# Side-chain swaps in a nanobody against an archaeal acetate–CoA ligase

The target, from an archaeal acetate–CoA ligase (ADP-forming): MLDKKDVSETLKTVREAERKILTEYESKNILSEMEIPVIETVLVNSKLEAVEVARRLKYPVVMKVSSPDITSRSEAEAIRVGLTSELEVRQAFEDIRINARSYRSEADVKGVVVQKYVPNALEVVIRITQDESFGPTVVFSIGGVWTDFLQDISYRLAPVSKSDAGEMIKEIEGYPVLLGSGEGNPVDVSALEDIIHKISQIPEEYEDILEVSLDPVFALEEGKGATVVDARIELK

The starting nanobody: QLQLVESGGGLVQAGGSLRLSCTASGSTNSMGWFRQGPGKEREFVAVIFFAGDGTYYVDSVKGRFTISRDNAKNTLYLQMNSLKSEDTAVYYCAAKANSYVGLEYWGKGTRVTVSS

Folding the sequences together gives this model.
């Protein structure tokens, strides 16, 4: 289970550490307090803890380094996906820590997060960014890592109503993909609207927060919800 | 480590057609094509997502190029019709292996030359 802390307490902890980047674990705790659905993520600091958590979450699992100083876990080789056994989990814990230090020797490694592996789901990206002229802006796109190449994004000034969230989702060229044309079921667009609406309130409620990135969000079948799989929060 | 191998490039007359292939050594989540023309930056051409078979194209190729795949063979195709001289480029295949990693896999490219 995520460590349930008040948003203000989490922000205070990061500020007292003189950091501007929250870890994924810290970010997910904040989002969970805002009733934004996040995938269960558990921070562990030993091989024993990692195995206990992996068994509870049920294999397969994903393990990722937790450090505010490592922005690309793939580049650092500090992520392991689809782990199916205690042996693999123990090995991944050790490998991730070694690889994180090799990638950036001065990185503040807080531990390793363990989460359940979710097989292929449609990926979307939802962000709060700062526009130089207009201030906080909500950005929506489909495609995860492909987003930078597709030029298929929509945006609104924050805050965003549920109605406006629906409109911004429909504006992207890729909207038919969300409807599951042909034989597939549509994704849970209503769950995406709810996430957009909720995160769009952040800039007014928490002045210290500069940017929020939900990347990816898994959009499940209609009626099954959506879940934030990875998140990053940056403070002013 | 995922490997991507392109094939099917060659010399073709303007107005003609060519079909590129890219075979992946393992399973992928999504695949796409990029190209780099003489003296130009590499640019996106097309992508296909395995979930729902959604496709995107750069505007300059819409209606002329078709991206498709064969899941059983881990192979991506780009059917290029009504070719123009500005389509002359090295075409690169790129892939994302799973939902948890970035776009990190690139082929070595296959050359397409369109003669006027």
């Amino acid at each position: 289970m995520l460590d349930k802390k008040d948003v203000s307490e989490t922000l205070k902890t990061v500020r007292e550490a003189e950091r501007k980047i929250l870890t994924e674990y810290e970010s997910k705790n904040i989002l969970s307090e805002m009733e934004i659905p996040v995938i269960e993520t558990v921070l562990v600091n030993s091989k024993l803890e990692a195995v206990e958590v992996a068994r509870r979450l049920k294999y397969p699992v994903v393990m990722k380094v937790s450090s505010p100083d490592i922005t690309s876990r793939s580049e650092a080789e500090a992520i392991r996906v689809g782990l199916t056994s205690e042996l693999e989990v123990r090995q991944a814990f050790e490998d991730i820590r070694i690889n994180a230090r090799s990638y950036r020797s001065e990185a503040d490694v807080k531990g390793v997060v363990v989460q359940k592996y979710v097989p292929n789901a449609l990926e979307v990206v939802i962000r709060i960014t700062q526009d130089e002229s207009f201030g906080p802006t909500v950005v929506f796109s489909i495609g995860g890592v492909w987003t930078d190449f597709l030029q298929d994004i929509s945006y609104r000034l924050a805050p965003v109503s549920k109605s406006d969230a629906g409109e911004m989702i429909k504006e992207i060229e890729g909207y038919p993909v969300l409807l599951g044309s042909g034989e597939g079921n549509p994704v849970d667009v209503s769950a995406l609207e709810d996430i957009i609406h909720k995160i769009s309130q952040i800039p007014e409620e928490y002045e210290d927060i500069l940017e929020v990135s939900l990347d990816p969000v898994f959009a499940l079948e209609e009626g099954k919800g959506a879940t934030v799989v990875d998140a990053r929060i940056e403070l002013k | 480590q995922l490997q991507l191998v392109e094939s099917g490039g060659g010399l073709v007359q303007a107005g003609g057609s060519l079909r590129l292939s890219c075979t992946a050594s393992g399973s992928t989540n999504s695949m796409g094509w990029f190209r780099q023309g003489p003296g130009k930056e590499r640019e996106f051409v097309a992508v296909i997502f395995f979930a729902g078979d959604g496709t995107y194209y750069v505007d300059s190729v819409k209606g002329r190029f078709t991206i498709s795949r064969d899941n059983a063979k881990n192979t991506l195709y780009l059917q290029m019709n009504s070719l123009k001289s500005e389509d002359t480029a090295v075409y690169y295949c790129a892939a994302k292996a799973n939902s948890y990693v970035g776009l990190e896999y690139w082929g070595k490219g296959t050359r397409v030359t369109v003669s006027s």

The site centred on the target's hydrophobic helical residues Val145, Trp146, Phe149 and Leu150, which lay largely against the nanobody's framework. The nanobody's third binding loop, CDR3, reached target strands carrying Val62, Val81, Glu123 and Phe218. Residues are numbered sequentially along each chain, not by an antibody scheme. All structures and outcomes here are a model's predictions, unverified by experiment.

## Mutant 1: position 30

Arginine was put in place of Ser30, a CDR1 residue that touched and hydrogen-bonded to target Trp146. The swap was predicted to be severely damaging and was dropped. The arginine could not be placed reliably, perhaps because it was too long for the space.

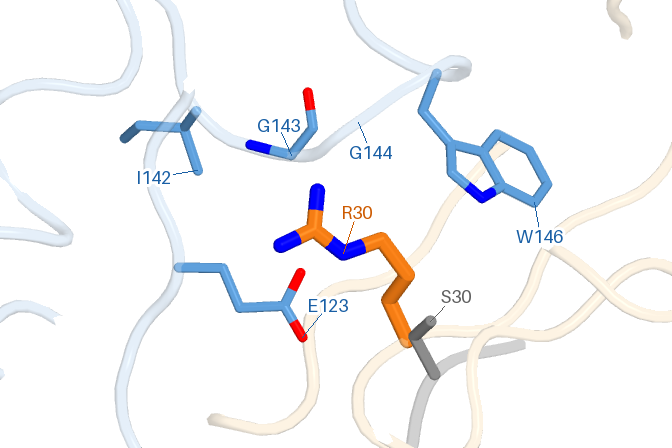
Arginine (orange) in place of Ser30 (gray), with target Glu123, Ile142 and Trp146 in blue. Only one of the repeated predictions is pictured each time, with dashes for its possible hydrogen bonds; some don't hold up in repeat predictions, and the text doesn't count them.

## Mutant 2: position 49

This mutant had tryptophan in place of Phe49, which rested on target Gly143 and Trp146 from CDR2. It was predicted to bind worse, so phenylalanine stayed. Tryptophan reached target Ile142 and Val177 and bonded to the Gly143 backbone, but nanobody Ser30 and Tyr56 lost hydrogen bonds. The larger ring probably displaced its neighbours.

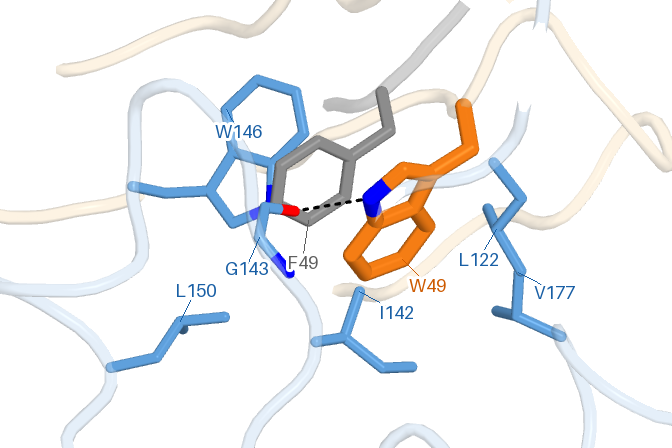
Tryptophan in place of Phe49, near target Ile142, Trp146 and Val177.

## Mutant 3: position 52

Asparagine went in place of Gly52, a CDR2 residue without stable target contacts. The predicted effect was positive, making this the best design so far. Asn52 hydrogen-bonded to the target backbone at Val177 and Asn185, lay against Gly180 and Gly184, and paired backbones with Ser181, apparently anchoring a further target loop.

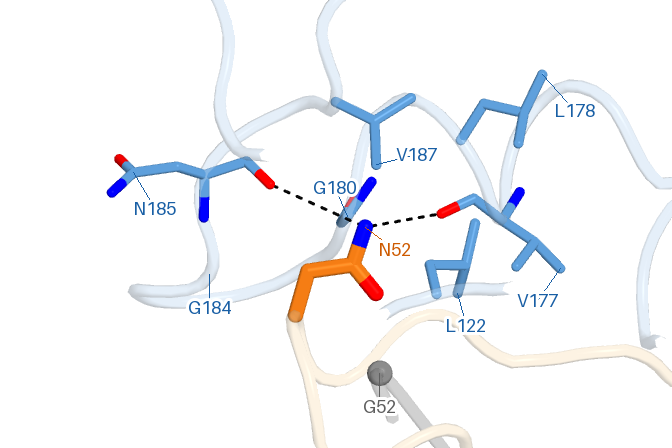
Asparagine in place of Gly52, near target Val177, Gly180 and Asn185.

## Mutant 4: position 100

Histidine was tried in place of Tyr100, a CDR3 residue nestled among target Val62, Val81, Tyr117, Phe218 and Val229 and bonded to the Val118 backbone. The swap was predicted to be tolerated, but was not adopted. Histidine lost that bond and the Val229 contact, suggesting that the remaining ring packing sufficed.

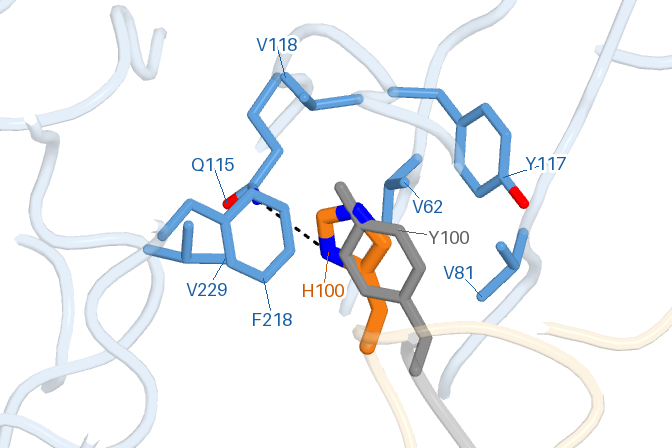
Histidine in place of Tyr100, near target Val62, Tyr117 and Phe218.

## Mutant 5: positions 30 and 51

Leucine in place of Ser30, beside target Trp146, accompanied asparagine in place of Ala51, beside target Ala121 and Leu122. Expected to be a weaker binder, the mutant was set aside. It added contacts with target Val145 and Asn120 but lost serine's hydrogen bond to Trp146. That loss may have mattered, although neither swap was tested alone.

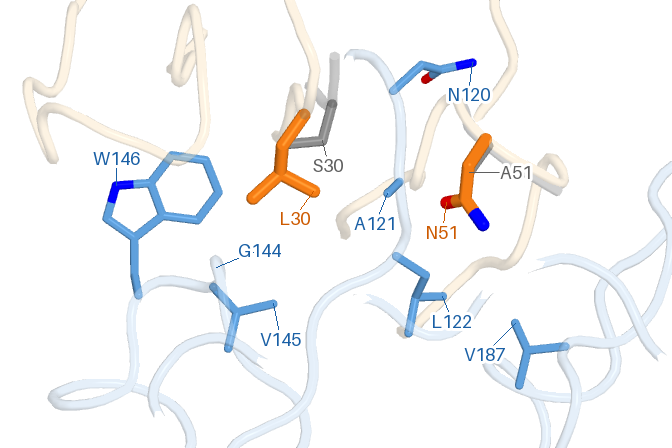
Leucine and asparagine in place of Ser30 and Ala51, near target Asn120 and Trp146.

## Mutant 6: positions 99 and 100

Threonine went in place of Ser99, which bonded to target Glu123 and touched Phe218, and asparagine in place of the extensively packed Tyr100. The pair was predicted to be damaging and was discarded. Thr99 bonded to the target's Val118 backbone instead, while Asn100 made no lasting contact. Losing the ring was a plausible cause.

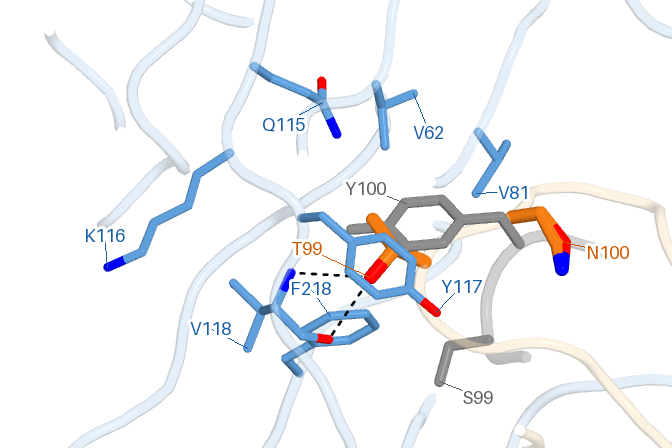
Threonine and asparagine in place of Ser99 and Tyr100, near target Tyr117, Val118 and Phe218.

## Mutant 7: positions 100 and 102

Glycine in place of Tyr100, whose ring lay by target Phe218, came with asparagine in place of Gly102, which had no steady partner. The predicted effect was negative, and neither was kept. Gly100 only grazed target Ile79, and Asn102 found no partner. New packing by nanobody Val101 on Ile79 seemingly could not replace the ring.

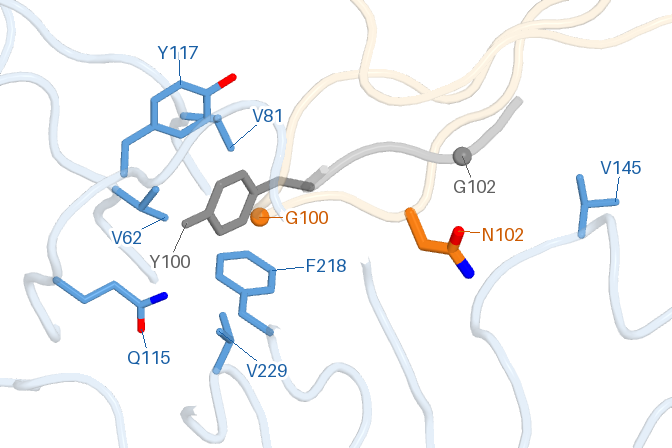
Glycine and asparagine in place of Tyr100 and Gly102, near target Val81, Val145 and Phe218.

## Mutant 8: positions 49 and 51

Tryptophan went in place of Phe49, then touching target Leu122, Trp146 and Val177, and histidine in place of Ala51, touching target Ala121 and Leu122. This mutant was predicted to bind worse and went no further. His51 bonded to the target's Asn120 backbone, but Trp49 exchanged Trp146 for Ile142. As in mutant 2, tryptophan may have been too bulky.

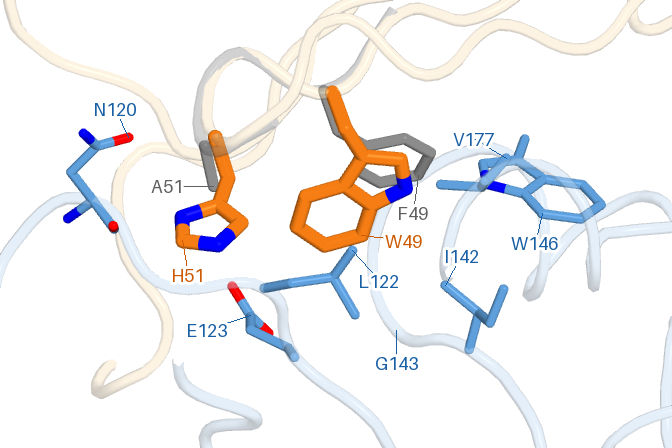
Tryptophan and histidine in place of Phe49 and Ala51, near target Asn120, Ile142 and Trp146.

## Mutant 9: positions 52 and 53

Serine stood in place of Asn52, which bridged target Val177 and Asn185, and glutamine in place of Asp53, whose backbone bonded to target Ser181. The predicted effect was strongly negative, and both were dropped. Gln53 kept its backbone bond, but Ser52 lost target Asn185, Gly180 and Gly184. Serine was probably too short to span the loop.

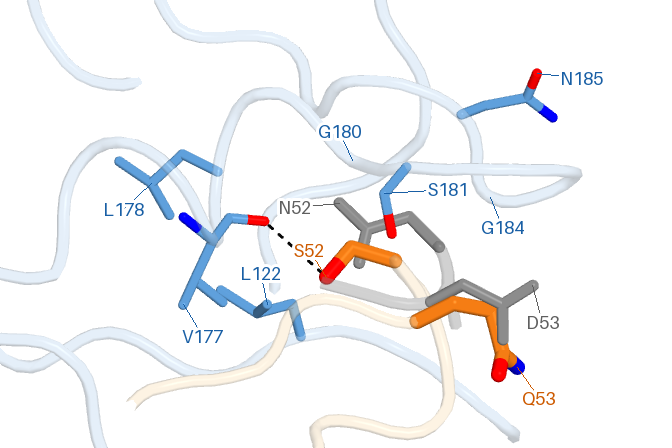
Serine and glutamine in place of Asn52 and Asp53, near target Val177, Ser181 and Asn185.

## Mutant 10: positions 99 and 104

Isoleucine in place of Ser99, the partner of target Glu123 and Phe218, was combined with leucine in place of Glu104, an unengaged CDR3 residue. Predicted to be advantageous, both entered the best design so far. Ile99 gave up the Glu123 hydrogen bond but added target Val118, while Leu104 covered target Val145, Trp146 and Phe149. Extra hydrophobic burial at either position could explain the gain.

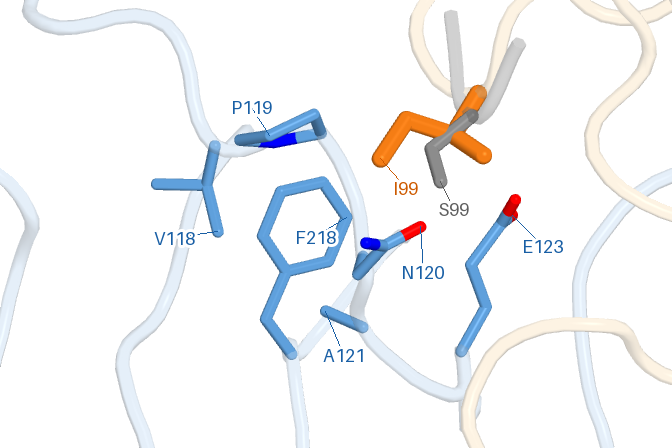
Isoleucine in place of Ser99, near target Val118, Glu123 and Phe218.

## Mutant 11: positions 49 and 52

Glutamine went in place of Phe49, which touched target Leu122, Ile142, Trp146 and Val177, and threonine in place of the loop-binding Asn52. A much weaker binder was expected, so neither stayed. Gln49 retained only Val177, Thr52 missed target Asn185, and nanobody Tyr56 lost its bond to target Asp152. These losses probably compounded one another.

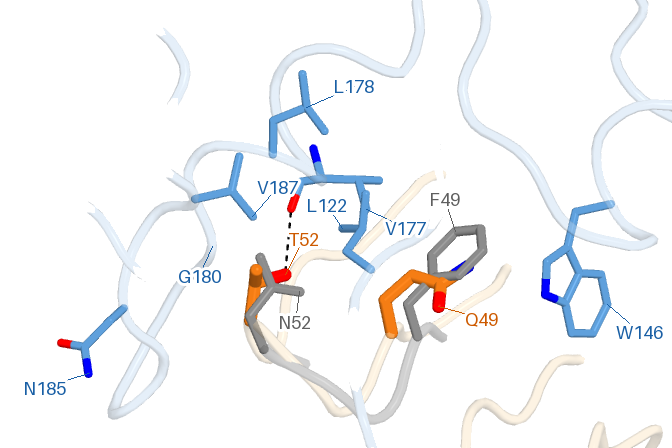
Glutamine and threonine in place of Phe49 and Asn52, near target Trp146, Val177 and Asn185.

## Mutant 12: position 94

At the base of CDR3, methionine was put in place of Ala94, which just brushed target Trp146. Predicted binding was about the same, and alanine remained. Met94 pressed against target Trp146 and Phe149, but nanobody Leu104 lost Trp146, so one contact may simply have replaced another.

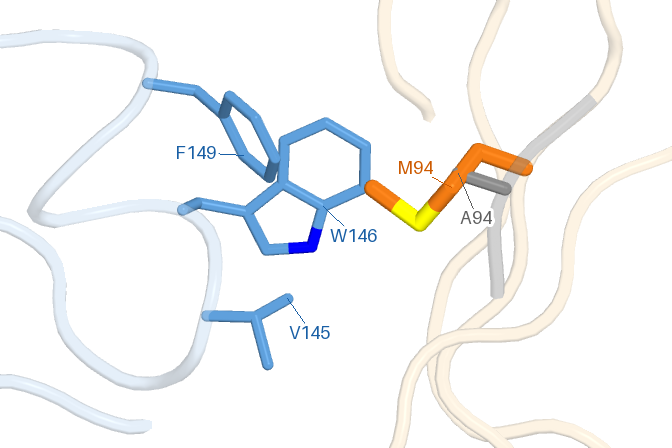
Methionine in place of Ala94, near target Val145, Trp146 and Phe149.

## Mutant 13: position 53

This mutant carried asparagine in place of Asp53, which met target Ser181 through its backbone. The predicted effect was neutral, and the swap was not retained. The bond survived, suggesting that the negative charge mattered little.

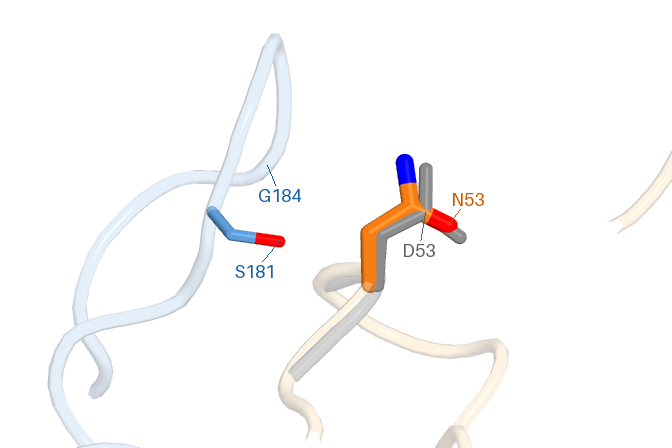
Asparagine in place of Asp53, near target Ser181 and Gly184.

## Mutant 14: positions 53 and 56

Arginine went in place of Asp53, beside target Ser181, and histidine in place of Tyr56, which bonded to target Asp152 and touched Leu150, Glu173, Gly174 and Val177. The combination was predicted to be damaging and was left behind. Arg53 formed a salt bridge with target Glu183, but His56 lost Asp152 and Val177, which may have cost more.

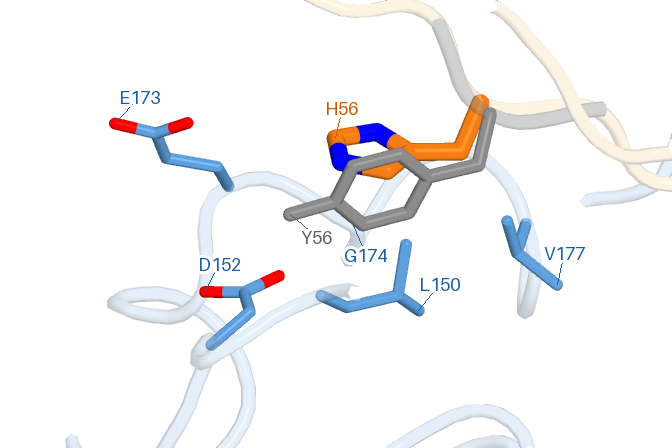
Histidine in place of Tyr56, near target Leu150, Asp152 and Val177.

## Mutant 15: positions 96 and 99

In CDR3, leucine went in place of Lys96, which formed a salt bridge with target Glu123 and touched Val145, and alanine in place of Ile99, which touched target Val118, Glu123 and Phe218. The mutant was predicted to bind better, and both swaps were kept. Leu96 retained Val145, Ala99 retained Glu123 and Phe218, and nanobody Asn29 gained a hydrogen bond to Glu123. Burying lysine's charge may have cost more than its bridge repaid, though the contacts alone did not explain the gain.

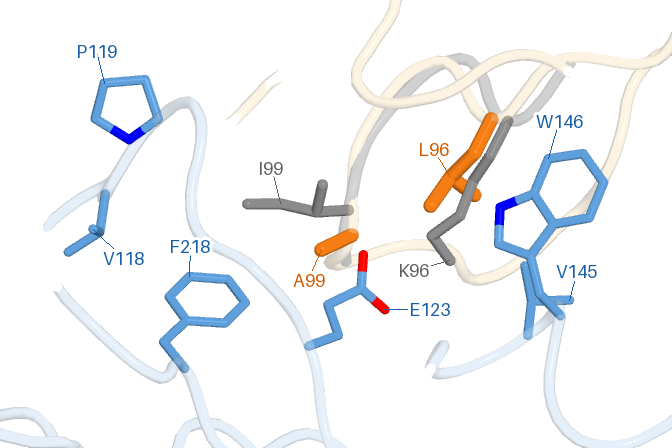
Leucine and alanine in place of Lys96 and Ile99, near target Glu123, Val145 and Phe218.

## What the predictions favor

Mutant 15 was the best overall, predicted to bind far better than the start, from which it differed by Asn52, Leu96, Ala99 and Leu104.

Its sequence: QLQLVESGGGLVQAGGSLRLSCTASGSTNSMGWFRQGPGKEREFVAVIFFANDGTYYVDSVKGRFTISRDNAKNTLYLQMNSLKSEDTAVYYCAALANAYVGLLYWGKGTRVTVSS

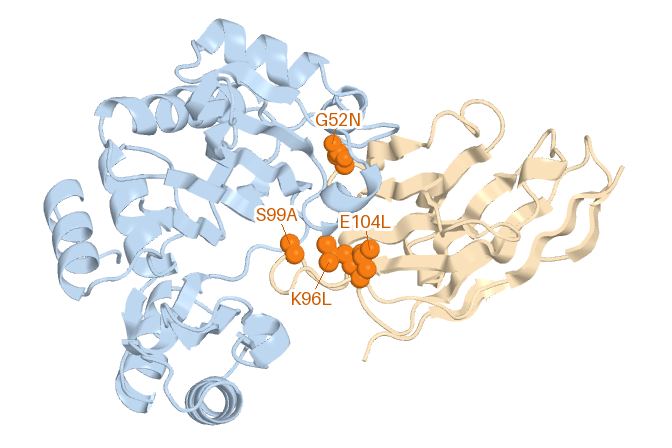
The final complex, with the target pale blue, the nanobody pale orange and its changed side chains as orange spheres.

The predictions favor hydrophobic cover for the target helix around Trp146, supplied here by nanobody Phe34, Phe44, Val47, Phe49, Leu96 and Leu104. Around that core, they favor a small hydrogen-bonding serine at nanobody position 30, asparagine at 52 to grip the target backbone, tyrosine at 56 to reach target Asp152, and an aromatic ring at 100. Nanobody positions 53 and 99 appear more permissive.

Although much of the evidence came from paired swaps, the predictions argue against long side chains at 30, tryptophan or glutamine at 49, shorter side chains at 52 or 56, and removing the ring at 100.